# Reshaping a minibinder against ribosomal protein bL25

The target is bL25, a protein of the large subunit of the bacterial ribosome. The site spans a face of beta strands, where hydrophobic side chains lie beside acidic ones, along with neighboring loops and a helix.

Target sequence: MSNFSLPAETRAKTGKGASRALRREGRVPVVVYGGNAEPVAAHVEEKELVRLLNTGNFFDGEVEIVVDGAAVKTVAKDVAVHPVTDRPEHVDFLRV

The starting minibinder, 64 residues long: DYARLFAEFMEELEKVEDKEEAREMLTEVEEIIEEIEEDEGNNDEEYILFEILRDKIERWLAEN

A model of the two together, with the target as the first chain:
Amino acid sequence: MSNFSLPAETRAKTGKGASRALRREGRVPVVVYGGNAEPVAAHVEEKELVRLLNTGNFFDGEVEIVVDGAAVKTVAKDVAVHPVTDRPEHVDFLRV
Amino acid sequence: DYARLFAEFMEELEKVEDKEEAREMLTEVEEIIEEIEEDEGNNDEEYILFEILRDKIERWLAEN
Repeated sequence: MSNFSLPAETRAKTGKGASRALRREGRVPVVVYGGNAEPVAAHVEEKELVRLLNTGNFFDGEVEIVVDGAAVKTVAKDVAVHPVTDRPEHVDFLRV
Repeated sequence: DYARLFAEFMEELEKVEDKEEAREMLTEVEEIIEEIEEDEGNNDEEYILFEILRDKIERWLAEN
């Protein structure tokens, strides 16, 4: 079974350089898009994301993104990793 | 409307086959990022969207 649940939060009060600031705080920026709805920018805890990535099944099933407490069914479409550190830099989730 | 632009770029990137077209997309996205950076309003969400998009286009160009 490849169904995962991943808590996410919107809103980052960092302005310019928000993605870098989030990653310094252990959060990874993500986008939830598609499904005839407006894209949502959010961020997730790196430790939780890495735990799911290490299962080897992250891309094989549905991921339930819980954005500020509201669940959205998605599939992970892509993960970008830093070429040197292999830490995740961002993830795209497509609504299903 | 940044949300609509983001969705359009994501759709185009999934279809792109021509590196010159992808380079034009990157230029447009970089200009949009500059607009977001100059906006004094609360635009963290738009900034994150377009940073992700920029990185995706750059990766596409490196792979093709």

Every structure here is a computed model, and every verdict on binding is a prediction drawn from it, not a measurement. Each candidate is made from and compared with the parent, the best design so far.

## Helices 1 and 3 against the strands

For this binder, I52L is predicted to hinder binding severely. Ile52, on binder helix 3, nestles against the target's Pro29, Val30, Val31 and His90, and with leucine no reliable complex emerges. The two side chains are equal in size, so the position of the branch probably matters.

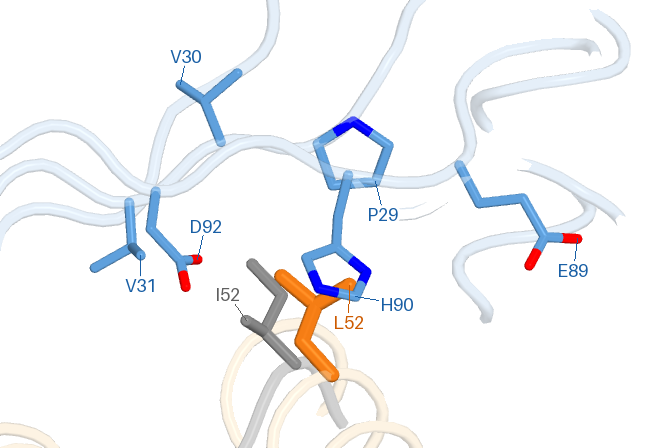
I52L, with the old side chain gray, the new one orange, and target residues including Pro29, Val31 and His90 blue. The close-ups each come from a single predicted structure, whose polar contacts are dashed; only those that persist from model to model count as bonds in the text.

Candidate E14V/I52T is computed to be strongly affinity-lowering, again without a dependable placement. Glu14, on helix 1, only grazes target Tyr33. Threonine at 52 keeps the branch but puts a smaller, polar group on a largely hydrophobic patch, making it the likelier culprit, though the effects are not separated.

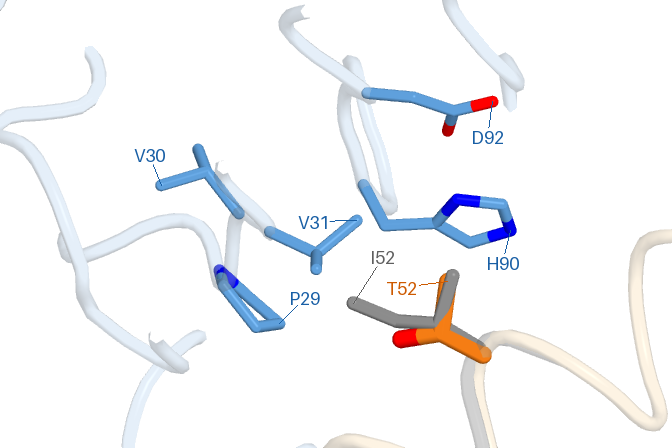
I52T, laid onto the parent's pose, near target Pro29, Val30, Val31 and His90.

The predicted binding call for L13Y/I48G is a large loss. In the parent, Leu13 makes no consistent target contact, while Ile48 rests on target Ala41. Glycine removes that side chain and tends to loosen helices, and tyrosine might disturb the binder's own packing. The model is too uncertain to show either.

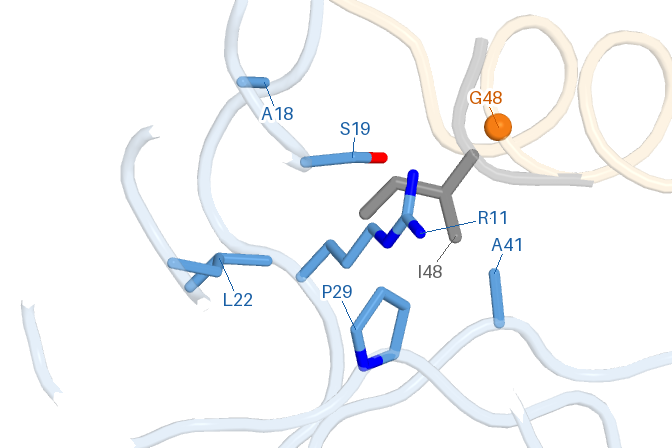
I48G beside target Ala18, Leu22 and Ala41.

F6N/L49Y is predicted to be highly detrimental to binding. Binder Phe6 and Leu49 converge from helices 1 and 3 on target Val31 and Pro39, with Leu49 also reaching Ala41. A polar amide and a bulky phenol plausibly spoil this hydrophobic cluster, and the candidate finds no convincing position.

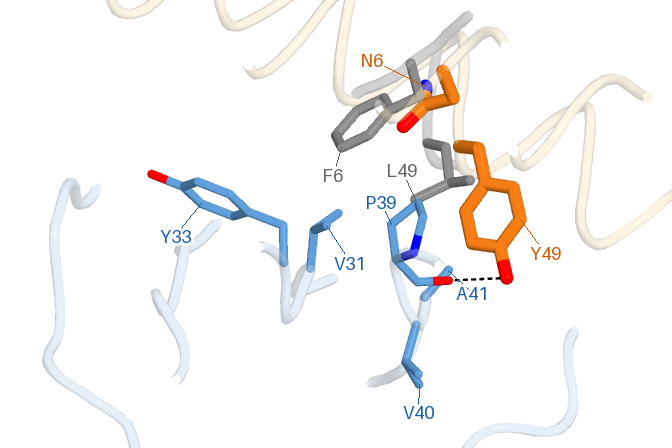
F6N/L49Y around target Val31, Pro39 and Ala41.

R59I is expected to hinder binding. Arg59, late in helix 3, lies against target Ala80, which the shorter isoleucine scarcely reaches. Binder Asp55 also loses its hydrogen bond to target His90, and new contacts around target Ala18 and Ser19 apparently do not compensate.

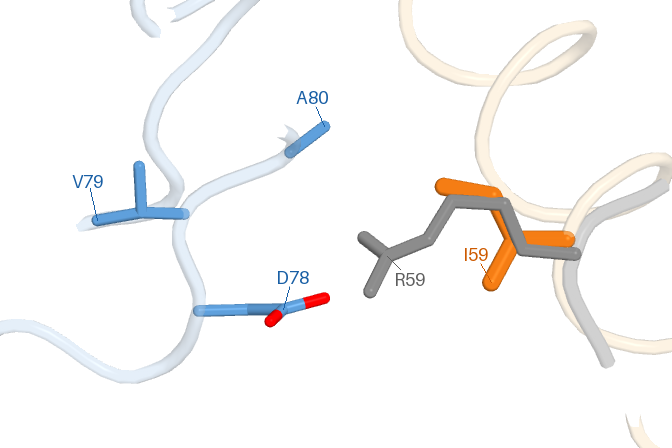
R59I next to target Asp78, Val79 and Ala80.

Candidate F6Y is modelled as affinity-lowering. The ring still meets target Val31 but leaves Pro39 for His90 and Asp92, hydrogen bonding to the latter as the binder adopts a different pose. The added hydroxyl may be ill suited to the original hydrophobic seat.

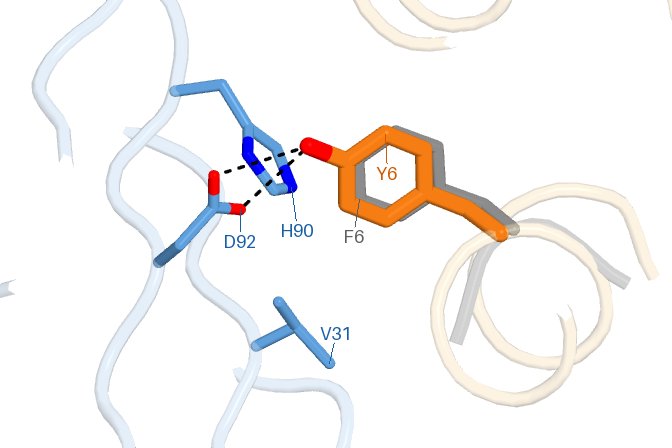
F6Y, with the parent laid onto the new pose, near target Val31, His90 and Asp92.

The computed call for Y47S/L49I is a loss. Binder Tyr47 leans on target Lys16, whereas serine holds no lasting contact. Isoleucine at 49 keeps target Val31 and Ala41 but gives up Pro39. Either loss of packing could be responsible.

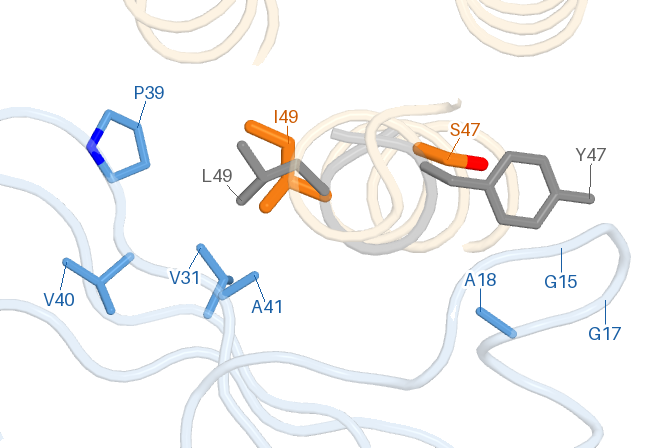
Y47S/L49I with target Gly15, Ala18, Val31, Pro39 and Ala41.

Applied to this binder, E45F/R59F is predicted to be very damaging. Glu45 and Arg59 meet target Ala41 and Ala80 from opposite ends of helix 3. Rigid rings may fit poorly where flexible polar chains lay, but there is no trustworthy complex to inspect.

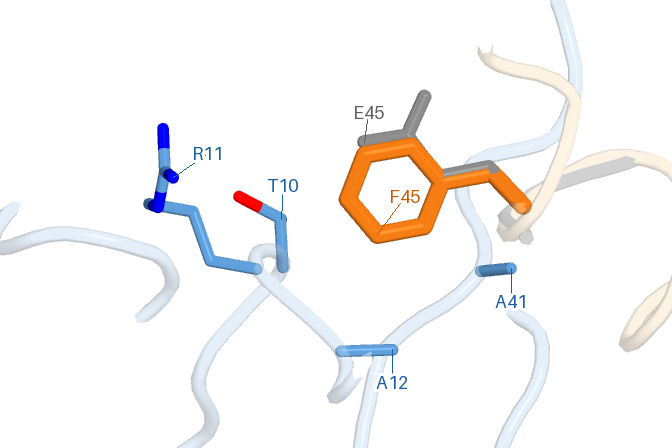
E45F near target Thr10, Ala12 and Ala41.

M10F/R59K hinders predicted binding. Phenylalanine at 10 sits on target Tyr33, as methionine does. Lysine keeps the charge at 59 yet only brushes target Ala80, and binder Ala3 and Leu49 slip off target Pro39. Charge alone may be insufficient at 59, although the new ring could also be at fault.

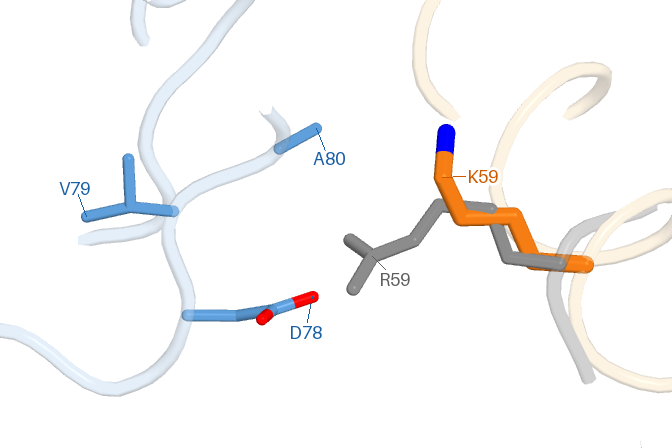
R59K alongside target Asp78 and Ala80.

Candidate A7L is computed to be affinity-enhancing and becomes the parent. Ala7, on helix 1, has no stable contact, but leucine reaches target Tyr33 and Pro39, probably extending the hydrophobic patch formed by binder Phe6 and Met10. Binder Glu51 also gains a hydrogen bond to the backbone of target Ser19.

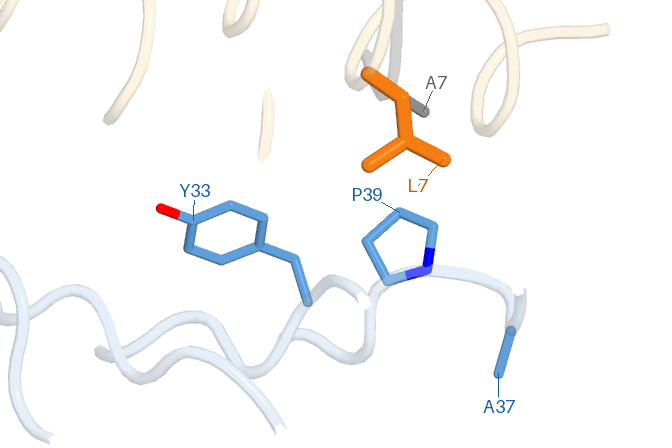
A7L facing target Tyr33, Ala37 and Pro39.

## The two ends of helix 3

The predicted call for D44A/E45Q is a gain, and both replacements carry forward. In the parent, these acidic residues at the start of helix 3 merely skim the target. Now Ala44 settles against target Ala12 and Thr14, while Gln45 lies on target Ala41 and hydrogen bonds to its backbone. Neutral side chains are generally easier to bury, which may explain the result, but neither replacement can claim sole credit.

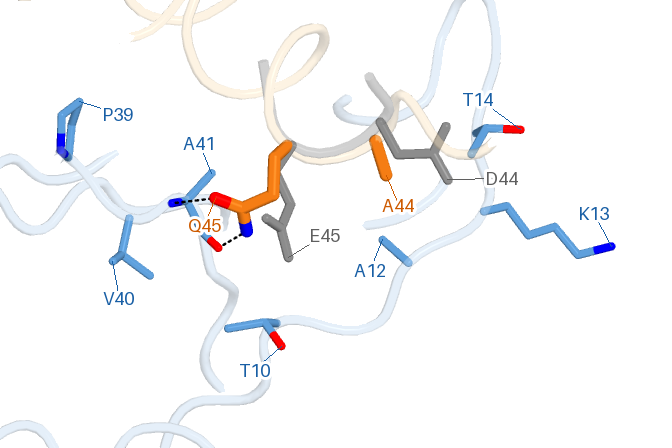
D44A/E45Q among target Ala12, Thr14 and Ala41.

On this new parent, A44L is predicted to be detrimental. Leucine touches the same target residues as alanine, Ala12 and Thr14, so the contacts do not explain the drop. A small side chain may simply fit this loop more comfortably.

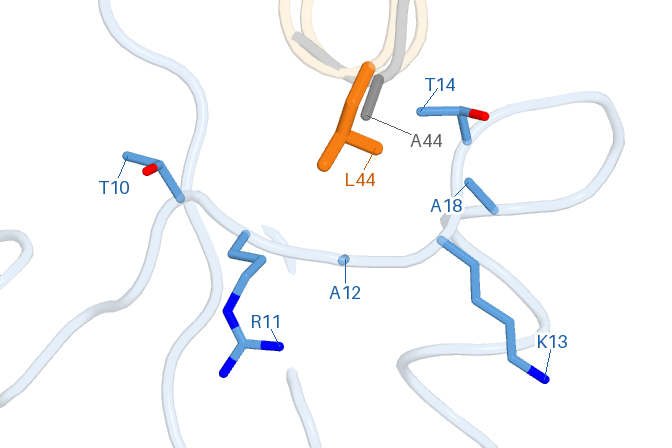
A44L beside target Ala12, Lys13 and Thr14.

L49V/K56N is expected to hinder binding. The shorter valine keeps target Ala41 but loses Val31 and Pro39. Binder Lys56 forms salt bridges with target Asp78 and Asp92, which asparagine trades for hydrogen bonds to His90 and Asp92. Binder Arg59 picks up the bridge to Asp78 but loses its bond to the target's Val81 backbone. Both reduced packing and lost charge may contribute.

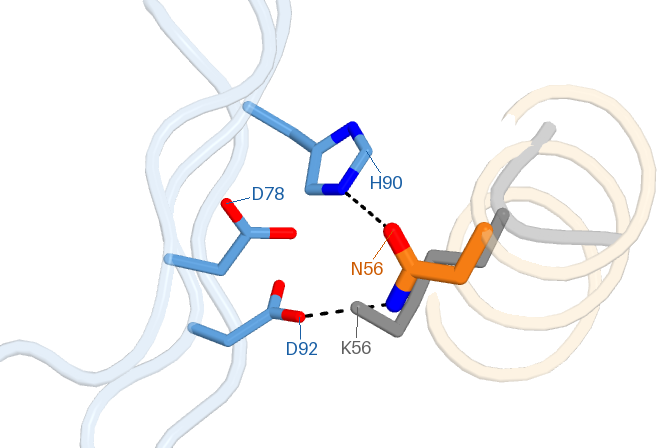
K56N opposite target Asp78, His90 and Asp92.

Candidate N43L is modelled as roughly affinity-preserving, and the parent stays. Asn43, in the binder loop before helix 3, has only glancing contact with target Thr14 and Gly15, and leucine makes none that persists. Little seems to be at stake here.

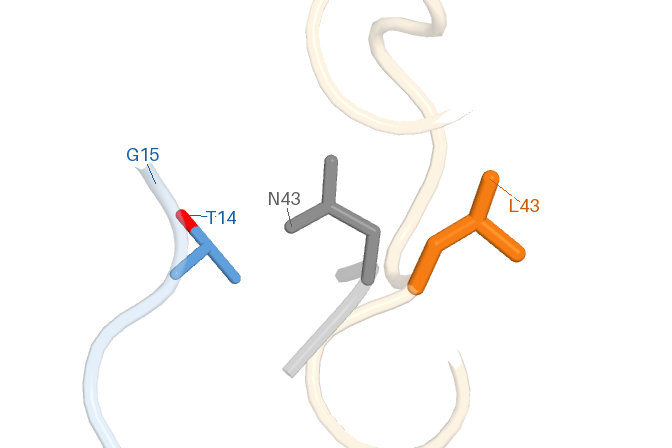
N43L near target Thr14 and Gly15.

The computed call for A3G/Y47L is a gain, making this candidate the parent. Tyr47 lies along target Gly15 and Lys16, bonding to the Lys16 backbone, whereas leucine fits against Gly15 and Ala18. Glycine at 3 largely gives up alanine's contact with target Glu38 and Pro39. Compact hydrophobic packing at 47 is an appealing explanation, though neither replacement is tested alone.

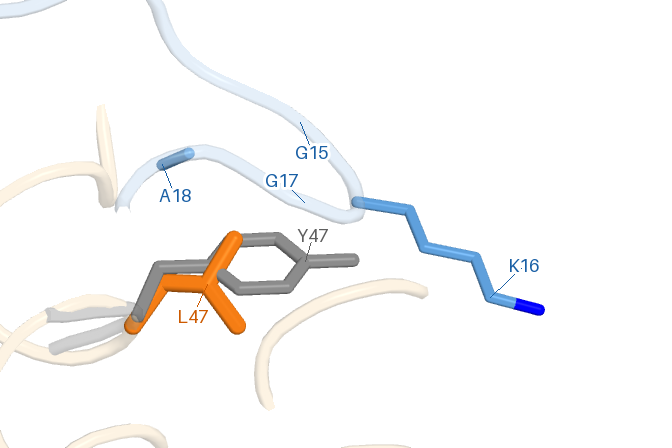
Y47L against target Gly15, Lys16, Gly17 and Ala18.

R59Q is predicted to be detrimental. In this parent, Arg59 rests on target Ala80, hydrogen bonds to the Val81 backbone and forms a salt bridge with Glu89. Glutamine only grazes target Asp78 and Ala80, while binder Asp55 leaves target His90 for Arg23. Together with the earlier replacements at 59, this suggests a need for arginine's combination of reach and charged, hydrogen-bonding tip.

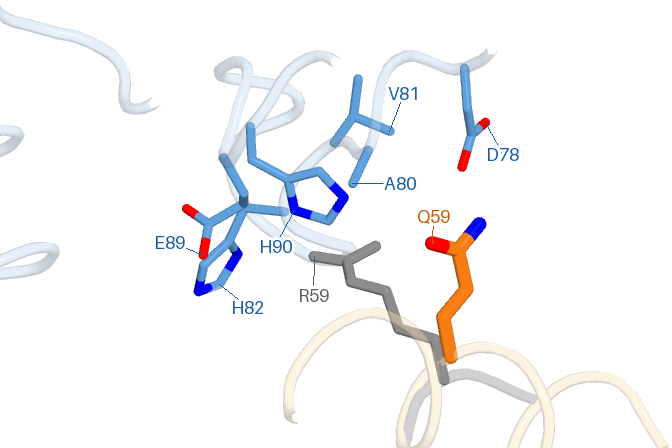
R59Q with target Ala80, Val81, Glu89 and His90.

## The middle of the interface

F6W/I48G hinders modelled binding. Tryptophan retains phenylalanine's contacts with target Val31 and Pro39 and adds Tyr33. Glycine loses the packing of Ile48 against target Leu22 and Ala41, and binder Glu51 loses its bonds to the backbone of target Ala18 and Ser19.

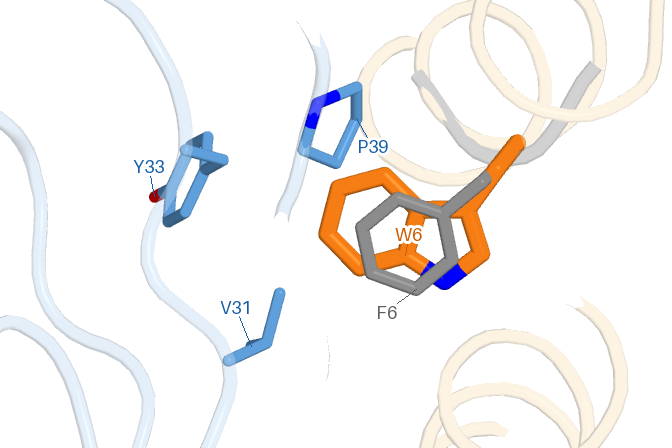
F6W over target Val31, Tyr33 and Pro39.

Candidate I48G, on its own, is computed to be affinity-lowering. The same packing and Glu51 bonds disappear, and in both candidates binder Ala44 and Gln45 gain contacts around target Arg11 without rescuing the prediction. Glycine is therefore enough to cause a loss, leaving tryptophan's effect unresolved. Ile48 probably helps seat helix 3 so that Glu51 can reach its partners.

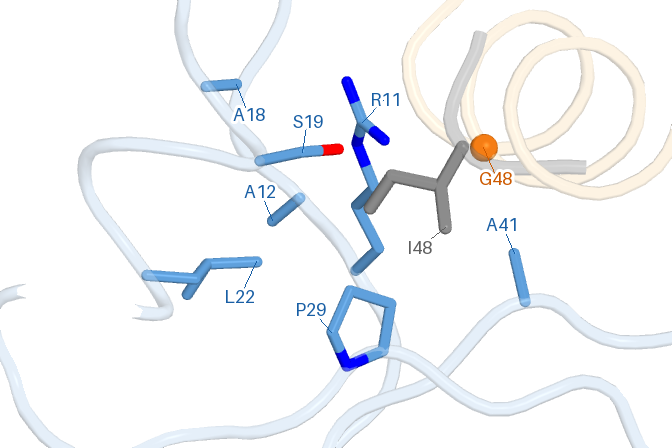
I48G among target Arg11, Ala18, Ser19, Leu22 and Ala41.

## The whole interface

The best design carries A3G/A7L/D44A/E45Q/Y47L. Its interface is modelled with confidence, and it is predicted to bind far better than the starting design.

Final sequence: DYGRLFLEFMEELEKVEDKEEAREMLTEVEEIIEEIEEDEGNNAQELILFEILRDKIERWLAEN

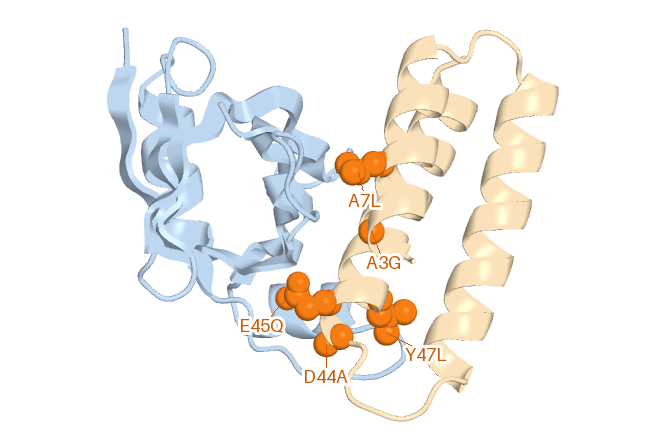
The final complex, with the target pale blue, the binder pale orange, and side chains that differ from the start as orange spheres.

The predictions favor a closely fitted hydrophobic center: binder Ile52 on target Pro29, Val30, Val31 and His90, binder Phe6 and Leu49 on Val31 and Pro39, and binder Ile48 on Leu22 and Ala41. A leucine at binder position 7 extends this surface over target Tyr33.

Near the start of helix 3, they favor neutral side chains, with a small Ala44, a hydrogen-bonding Gln45 and an aliphatic Leu47, though each arrives as part of a pair. Farther along, binder Glu51 bonds to the target backbone from Gly17 to Ser19, Lys56 pairs with target Asp78 and Asp92, and Arg59 reaches target Val81 and Glu89.

The models argue against altered branching at binder position 52, a ring hydroxyl at 6, glycine at 48, leucine at 44 and giving up arginine at 59. With less certainty, since the evidence comes from paired replacements, they also discourage changing Leu49 or removing the positive charge at 56.